# A minibinder for a PemK-like protein

Our target was a PemK-like protein from Methanoregulaceae. The site was a largely hydrophobic patch of strands, bordered by loops.

Target sequence: MKGKIVLLPFPFTDLTKAKLRPALIIFESTKDVIVSFISSKIPDTLLDTEILLAVTNKDFQLSGLKVDSVFKLDKIATILKELIIGEIGEVGSDLKKEINIKLNKIIQF

The starting binder, 68 residues long: SRAAVRAFKEDFLEPAKEMSGEAVLSVLRKQRNRPGISEEFREALREIAREGIPMFPDNAKEFAELAQ

Backbone model:
Amino acid sequence: MKGKIVLLPFPFTDLTKAKLRPALIIFESTKDVIVSFISSKIPDTLLDTEILLAVTNKDFQLSGLKVDSVFKLDKIATILKELIIGEIGEVGSDLKKEINIKLNKIIQF
Amino acid sequence: SRAAVRAFKEDFLEPAKEMSGEAVLSVLRKQRNRPGISEEFREALREIAREGIPMFPDNAKEFAELAQ
């Protein structure tokens, strides 16, 4: 499942509502996945931990998304696999390289 | 339960607007194929598929088939 984009409940919104949001799978274990969240809210200035996937990107259709989206690589959570509603797409090889660079900076000691 | 089924339908339609038709179909098919889902939940999936017909015109045939 690593590199897949999935739909799952978003644990950091209003606790009275569970919203389904896209997330990138960055690690898979037996019962869990580790994900980073994806948002359609495009900020004026991207953080160093964010990547814009624009609809004009050559691999955009692989993502299963329909709008410009920001990968928030510092917004990481461990989620039970059973909470995954479905797989919507995946990241392409060029995007994987950029993700690896940014994730390495975030988590490297 | 009916309340949980209705909540799923409402909660899914919002993110579906930001997904491709193929991605929405993929999610609906996975949910339909889960073991032990109630007939009430199956009907909710059909209702979502019917909403997908005008929302994703390039996939209208696939949504119509799923709505049966």
């Amino acid at each position: 499942m690593k590199g897949k984009i999935v739909l799952l409940p978003f644990p950091f919104t209003d606790l009275t509502k569970a919203k389904l949001r896209p997330a990138l799978i960055i690690f898979e274990s037996t019962k869990d996945v580790i994900v980073s969240f994806i948002s359609s809210k495009i900020p004026d200035t991207l953080l160093d931990t964010e990547i814009l996937l624009a609809v004009t990107n050559k691999d955009f259709q692989l993502s299963g998304l329909k709008v410009d989206s920001v990968f928030k690589l510092d917004k990481i959570a461990t989620i039970l696999k059973e909470l995954i509603i479905g797989e919507i797409g995946e990241v392409g090889s060029d995007l994987k390289k950029e993700i690896n660079i940014k994730l390495n900076k975030i988590i490297q000691f | 339960s009916r309340a949980a089924v209705r909540a799923f339908k409402e909660d899914f339609l919002e993110p579906a607007k930001e997904m491709s038709g193929e991605a929405v179909l993929s999610v609906l098919r996975k949910q339909r194929n889960r073991p032990g889902i109630s007939e009430e939940f199956r009907e909710a999936l059909r209702e979502i598929a019917r909403e997908g017909i005008p929302m994703f015109p390039d996939n209208a045939k696939e949504f119509a088939e799923l709505a049966q």

The binder's first helix lay against target L7 and L20 and reached toward S40, K66 and V67. A short loop met target G64, and the second helix followed the target strand from I85 to I88.

Every structure and outcome here was computed, with no experiment to confirm it. Each variant was built from, and compared with, the best design so far, which we'll call the parent.

## 1. Positions 12 and 23

With F to W at position 12 and A to T at position 23, predicted affinity fell sharply. In the parent, F12 lay against target L7 and L20, and A23 against target G64 and I88. The variant could not be placed reliably; either larger side chain may have crowded the interface.

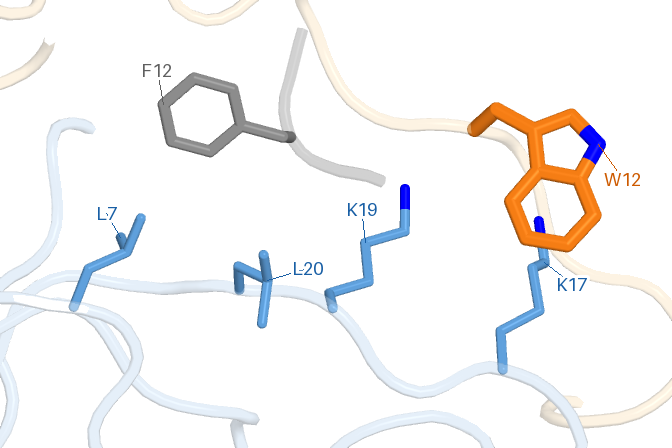
F to W at position 12, overlaid on the parent's pose, with the old side chain gray, the new one orange and target L7, K17, K19 and L20 blue. In every panel, a dashed line is a polar contact in that particular model; the text goes by what most predictions agree on, which may be fewer bonds.

## 2. Positions 18 and 30

Swapping E to Q at position 18 and K to M at position 30 gave a weaker predicted binder. Q18 kept the hydrogen bonds to target S40 and K66 but lost contact with V67. M30 retained target G86 but lost I85. Thinner packing may explain the decline.

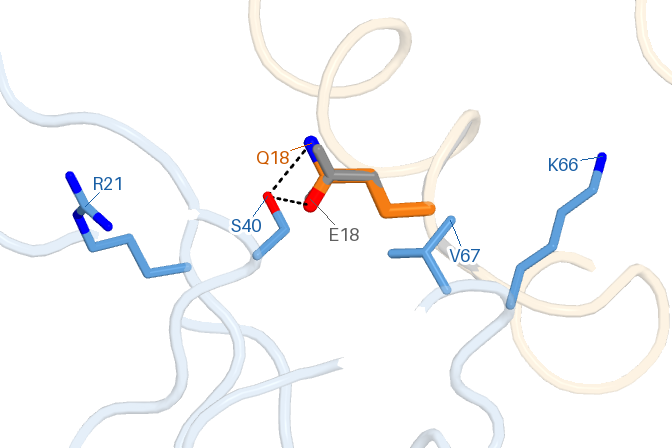
E to Q at position 18, with target S40, K66 and V67.

## 3. Positions 15 and 19

The variant with P to A at position 15 and M to D at position 19 was expected to bind far more weakly. P15 had covered target L7 and L20, while M19, in the loop, met target I88. No dependable complex emerged, perhaps because a charged aspartate suited that hydrophobic neighbour poorly.

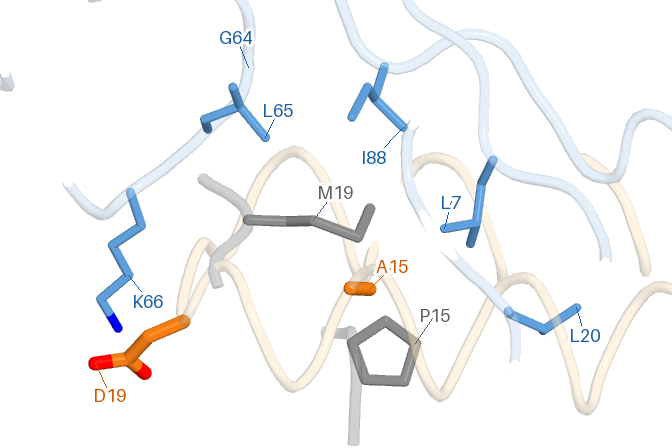
P to A at position 15 and M to D at position 19, on the parent's pose, with target L7, L20 and I88.

## 4. Positions 26 and 31

S to R at position 26 and Q to S at position 31 left the binder weaker in the prediction. Position 26 moved its hydrogen bond from the backbone of target E87 to that of I88. The short S31 only grazed target I85, losing glutamine's packing and hydrogen bond. New contacts, including a bond from binder R34 to target I84, apparently did not compensate.

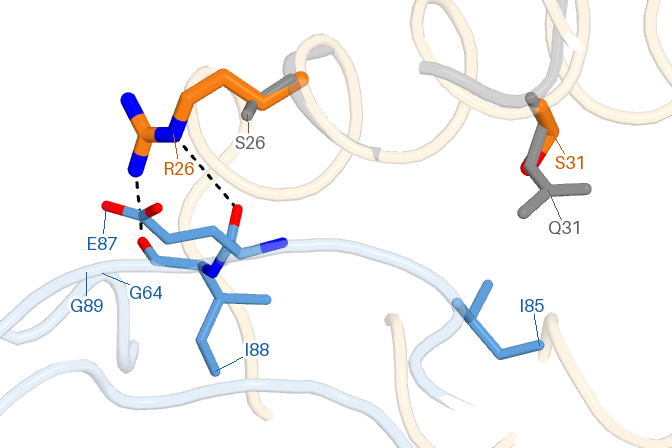
S to R at position 26 and Q to S at position 31, with target I85, E87 and I88.

## 5. Positions 14 and 23

Introducing E to D at position 14 and A to Y at position 23 greatly lowered predicted binding. E14 had only brushed target K19, whereas A23 sat against target G64 and I88. The binding mode became uncertain, plausibly because tyrosine could not fit where a methyl group had.

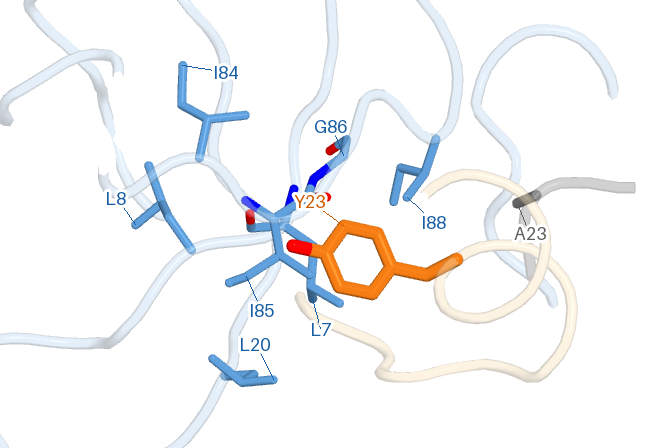
A to Y at position 23, on the parent's pose, with target L7, I85 and I88.

## 6. Positions 8 and 18

With F to Y at position 8 and E to N at position 18, modelled affinity dropped steeply. F8 had touched target I85, and E18 had reached target S40 and V67. A buried hydroxyl or a shortened reach could have hurt, but there was no trustworthy structure to tell us.

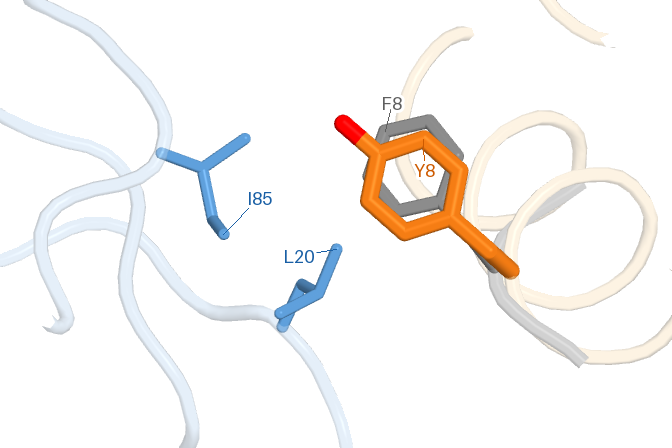
F to Y at position 8, on the parent's pose, with target L20 and I85.

## 7. Positions 18 and 26

Swapping E to I at position 18 and S to R at position 26 produced a stronger predicted binder. I18 gave up the hydrogen bond to target S40 but nestled against P22, S40 and V67, keeping its backbone bond to K66. R26 again bonded to the backbone of target I88, and binder K17 gained a bond to target K66. The proline and valine probably favored a hydrophobic partner, though neither change was tested alone. Both were carried forward.

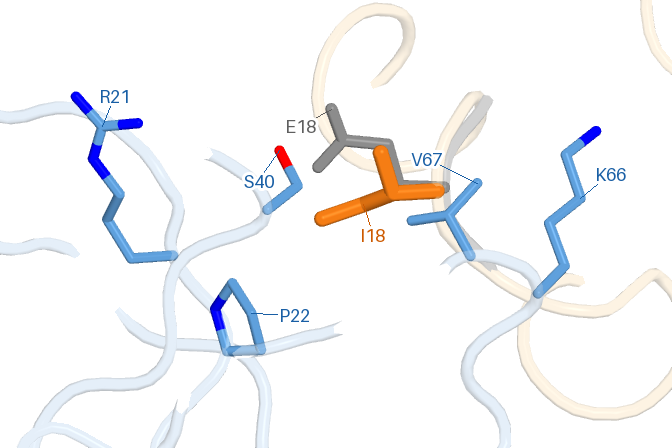
E to I at position 18, with target P22, S40, K66 and V67.

## 8. Positions 18 and 19

The variant with I to K at position 18 and M to Y at position 19 was predicted to bind far more weakly than its new parent. It found no convincing placement. Charge beside target P22 and V67, or a rigid ring beside I88, may have disrupted the fit.

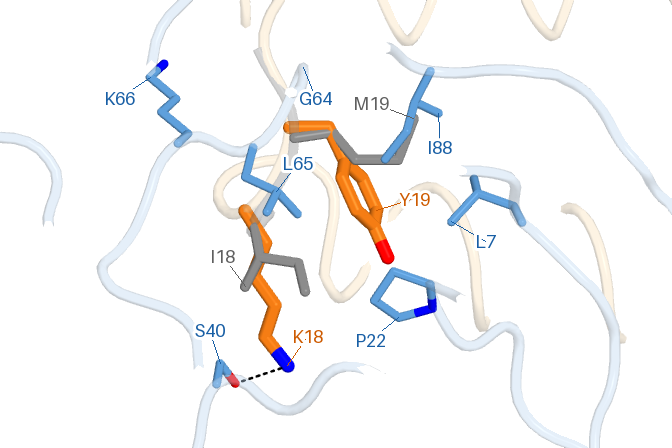
I to K at position 18 and M to Y at position 19, with target P22, K66 and I88.

## 9. Positions 11 and 15

D to A at position 11 and P to A at position 15 made the binder much stronger in the prediction. D11 had skimmed target K17 and L20; A11 settled onto L20, while A15 kept proline's contacts with target L7 and L20. Binder F8 now reached target L20, M19 reached target L7, and K30 bonded to the backbone of target I84, although I18 lost target S40.

Removing a charge beside leucine and a proline from a helix plausibly improved the seating. This also suggested that aspartate was the trouble in variant 3. Both alanines joined the parent.

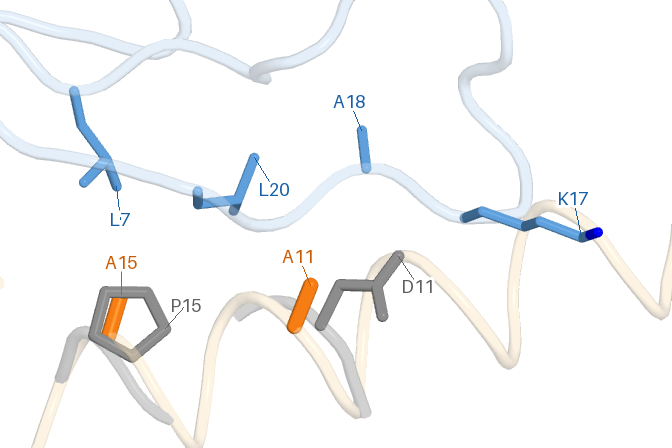
D to A at position 11 and P to A at position 15, with target L7, K17 and L20.

## 10. Positions 16 and 23

Introducing A to Y at both positions 16 and 23 cut predicted binding severely. A16 had scarcely met target K66, while A23 fitted against target G64 and I88. The complex was unresolved, as in variant 5, again suggesting too little room at position 23.

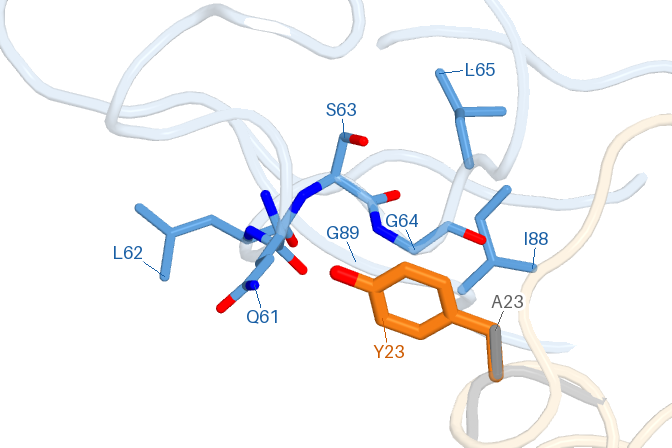
A to Y at position 23, on the parent's pose, with target G64, L65 and I88.

## 11. Positions 19 and 27

With M to W at position 19 and V to Y at position 27, computed affinity fell far below the parent's. M19 had bridged target L7 and I88, and V27 had rested on target I85 and G86. No reliable arrangement appeared; the large rings may have held the surfaces apart.

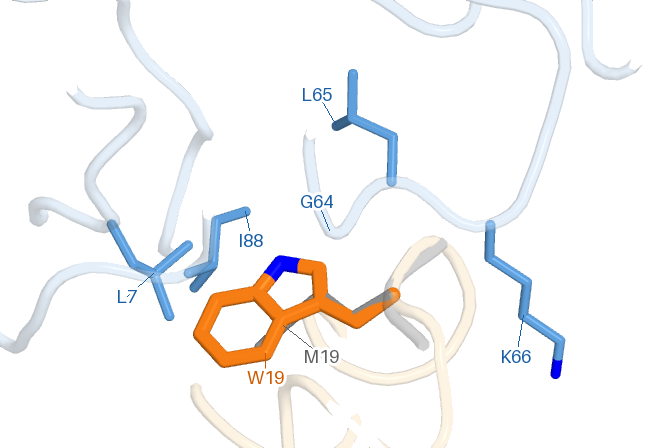
M to W at position 19, with target L7, K66 and I88.

## 12. Positions 19 and 27

Swapping M to S at position 19 and V to T at position 27 yielded a far weaker predicted binder. Its placement was uncertain too. Serine probably could not span target L7 and I88, and threonine, though shaped like valine, would have brought a hydroxyl toward target I85.

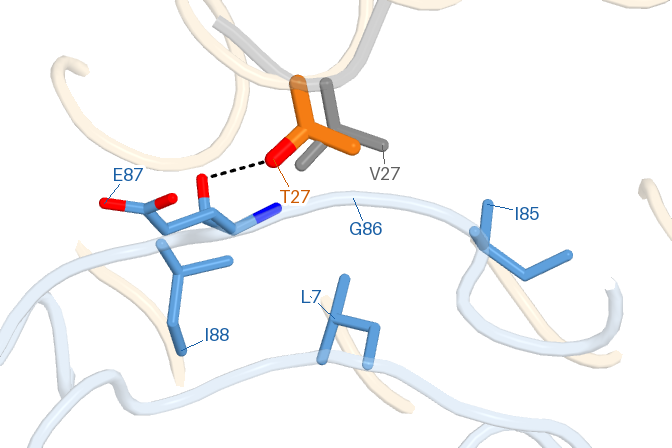
V to T at position 27, with target I85, G86 and I88.

## 13. Positions 11 and 26

The variant with A to I at position 11 and R to Y at position 26 was expected to show much weaker binding. I11 kept target L20 and added L15, but binder F8 and A15 both lost target L20. Y26 leaned on target E87 without arginine's bond to I88, and K30 lost its bond to target I84. The binder may have shifted, trading central contacts for peripheral ones.

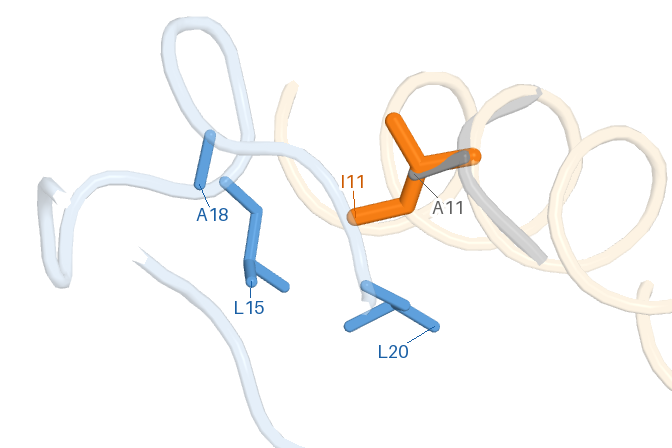
A to I at position 11, with target L15, A18 and L20.

## 14. Positions 12 and 18

F to L at position 12 and I to Y at position 18 left a weaker predicted binder. The smaller L12 held target L20 but lost L7. Y18 met target S40 instead of P22 and V67. Binder F8 and A15 also slipped off target L20, so reduced hydrophobic coverage was a likely cause.

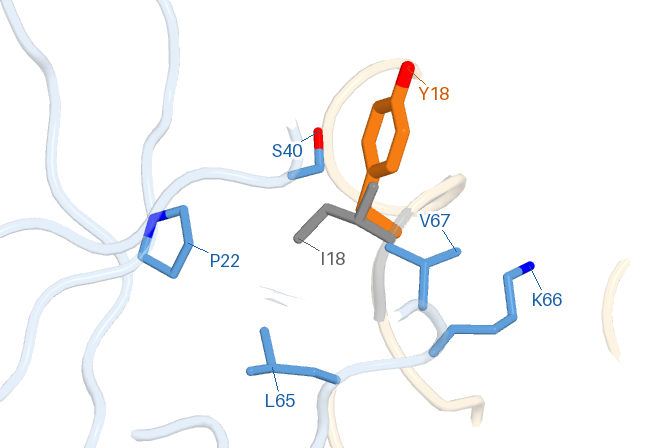
I to Y at position 18, with target P22, S40 and V67.

## 15. Positions 18 and 19

Introducing I to Q at position 18 and M to S at position 19 lowered modelled binding drastically. Q18 restored a hydrogen bond to target S40 but abandoned P22 and V67. S19 hardly reached the target, and binder F8, F12 and K30 also lost contacts. The polar bond seemed a poor exchange for that packing.

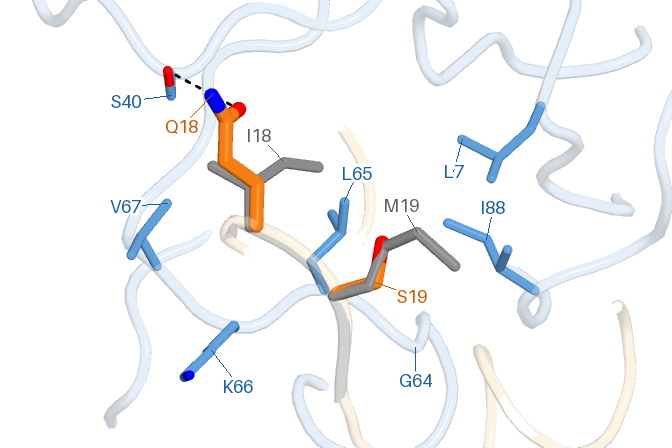
I to Q at position 18 and M to S at position 19, with target L7, S40, V67 and I88.

## 16. Positions 15 and 31

With A to S at position 15 and Q to R at position 31, predicted affinity decreased. S15 still touched target L7 and L20, and R31 preserved the packing and hydrogen bond at target I85. Beyond binder K30 losing its bond to target I84, the contacts offered little explanation.

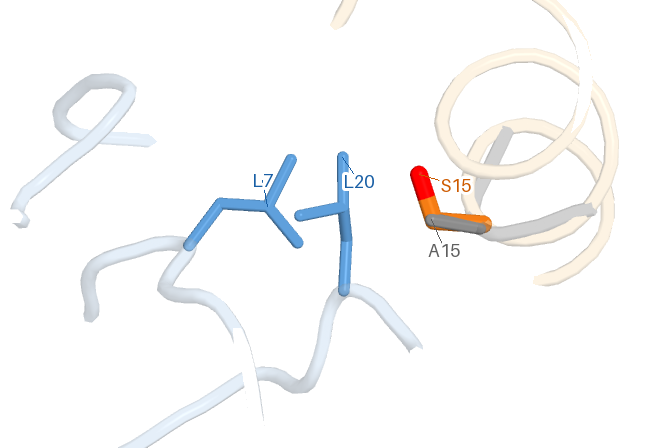
A to S at position 15, with target L7 and L20.

## 17. Positions 18 and 19

After swapping I to L at position 18 and M to Q at position 19, the binder ended up far weaker in the prediction. It had no well-defined position on the target. Leucine's different branching may have fitted target P22 and V67 poorly, or glutamine may have been too polar for target L7 and I88.

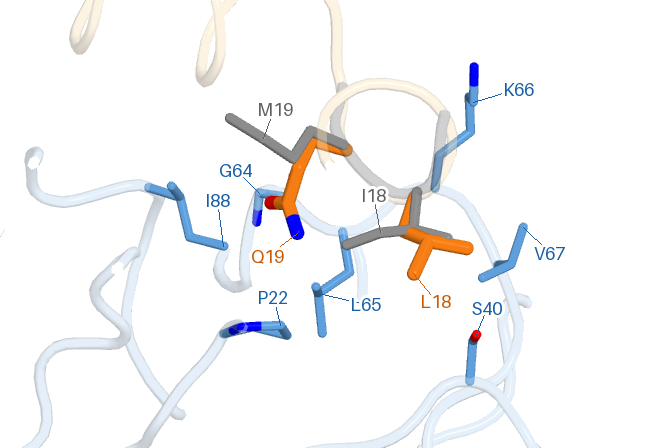
I to L at position 18 and M to Q at position 19, on the parent's pose, with target P22, V67 and I88.

## What this target wanted

The best design was variant 9, predicted to bind far better than the start. It carried D to A at position 11, P to A at position 15, E to I at position 18 and S to R at position 26.

Final sequence: SRAAVRAFKEAFLEAAKIMSGEAVLRVLRKQRNRPGISEEFREALREIAREGIPMFPDNAKEFAELAQ

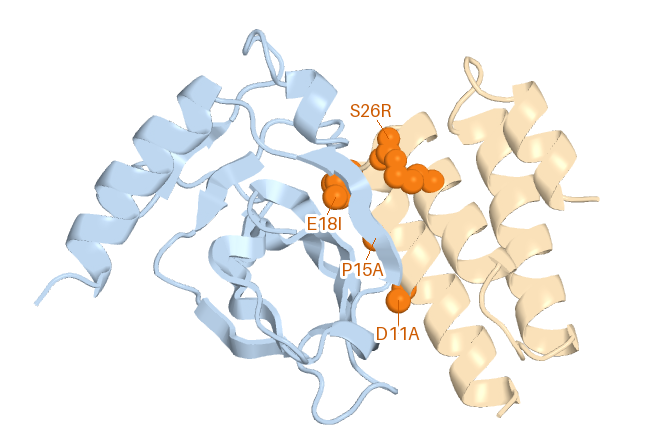
The final complex, with the target pale blue, the binder pale orange and side chains that differ from the start as orange spheres.

So what did the predictions favor? On the first helix, they favored a hydrophobic face over target L7, L20 and I85, with phenylalanines at 8 and 12 and small alanines at 11 and 15. Next came isoleucine at 18 against target P22 and V67, and flexible methionine at 19 between target L7 and I88. Binder positions 18 and 20 paired backbone to backbone with target K66 and G64.

On the second helix, they favored compact, nonpolar A23 and V27, with the long polar side chains of R26, K30 and Q31 reaching the target backbone at I88, I84 and I85.

Because changes came in pairs, these preferences remained inferences. Still, the predictions argued against adding bulk at 23, replacing M19 or V27, and putting polar groups into the hydrophobic face, even when doing so bought a hydrogen bond.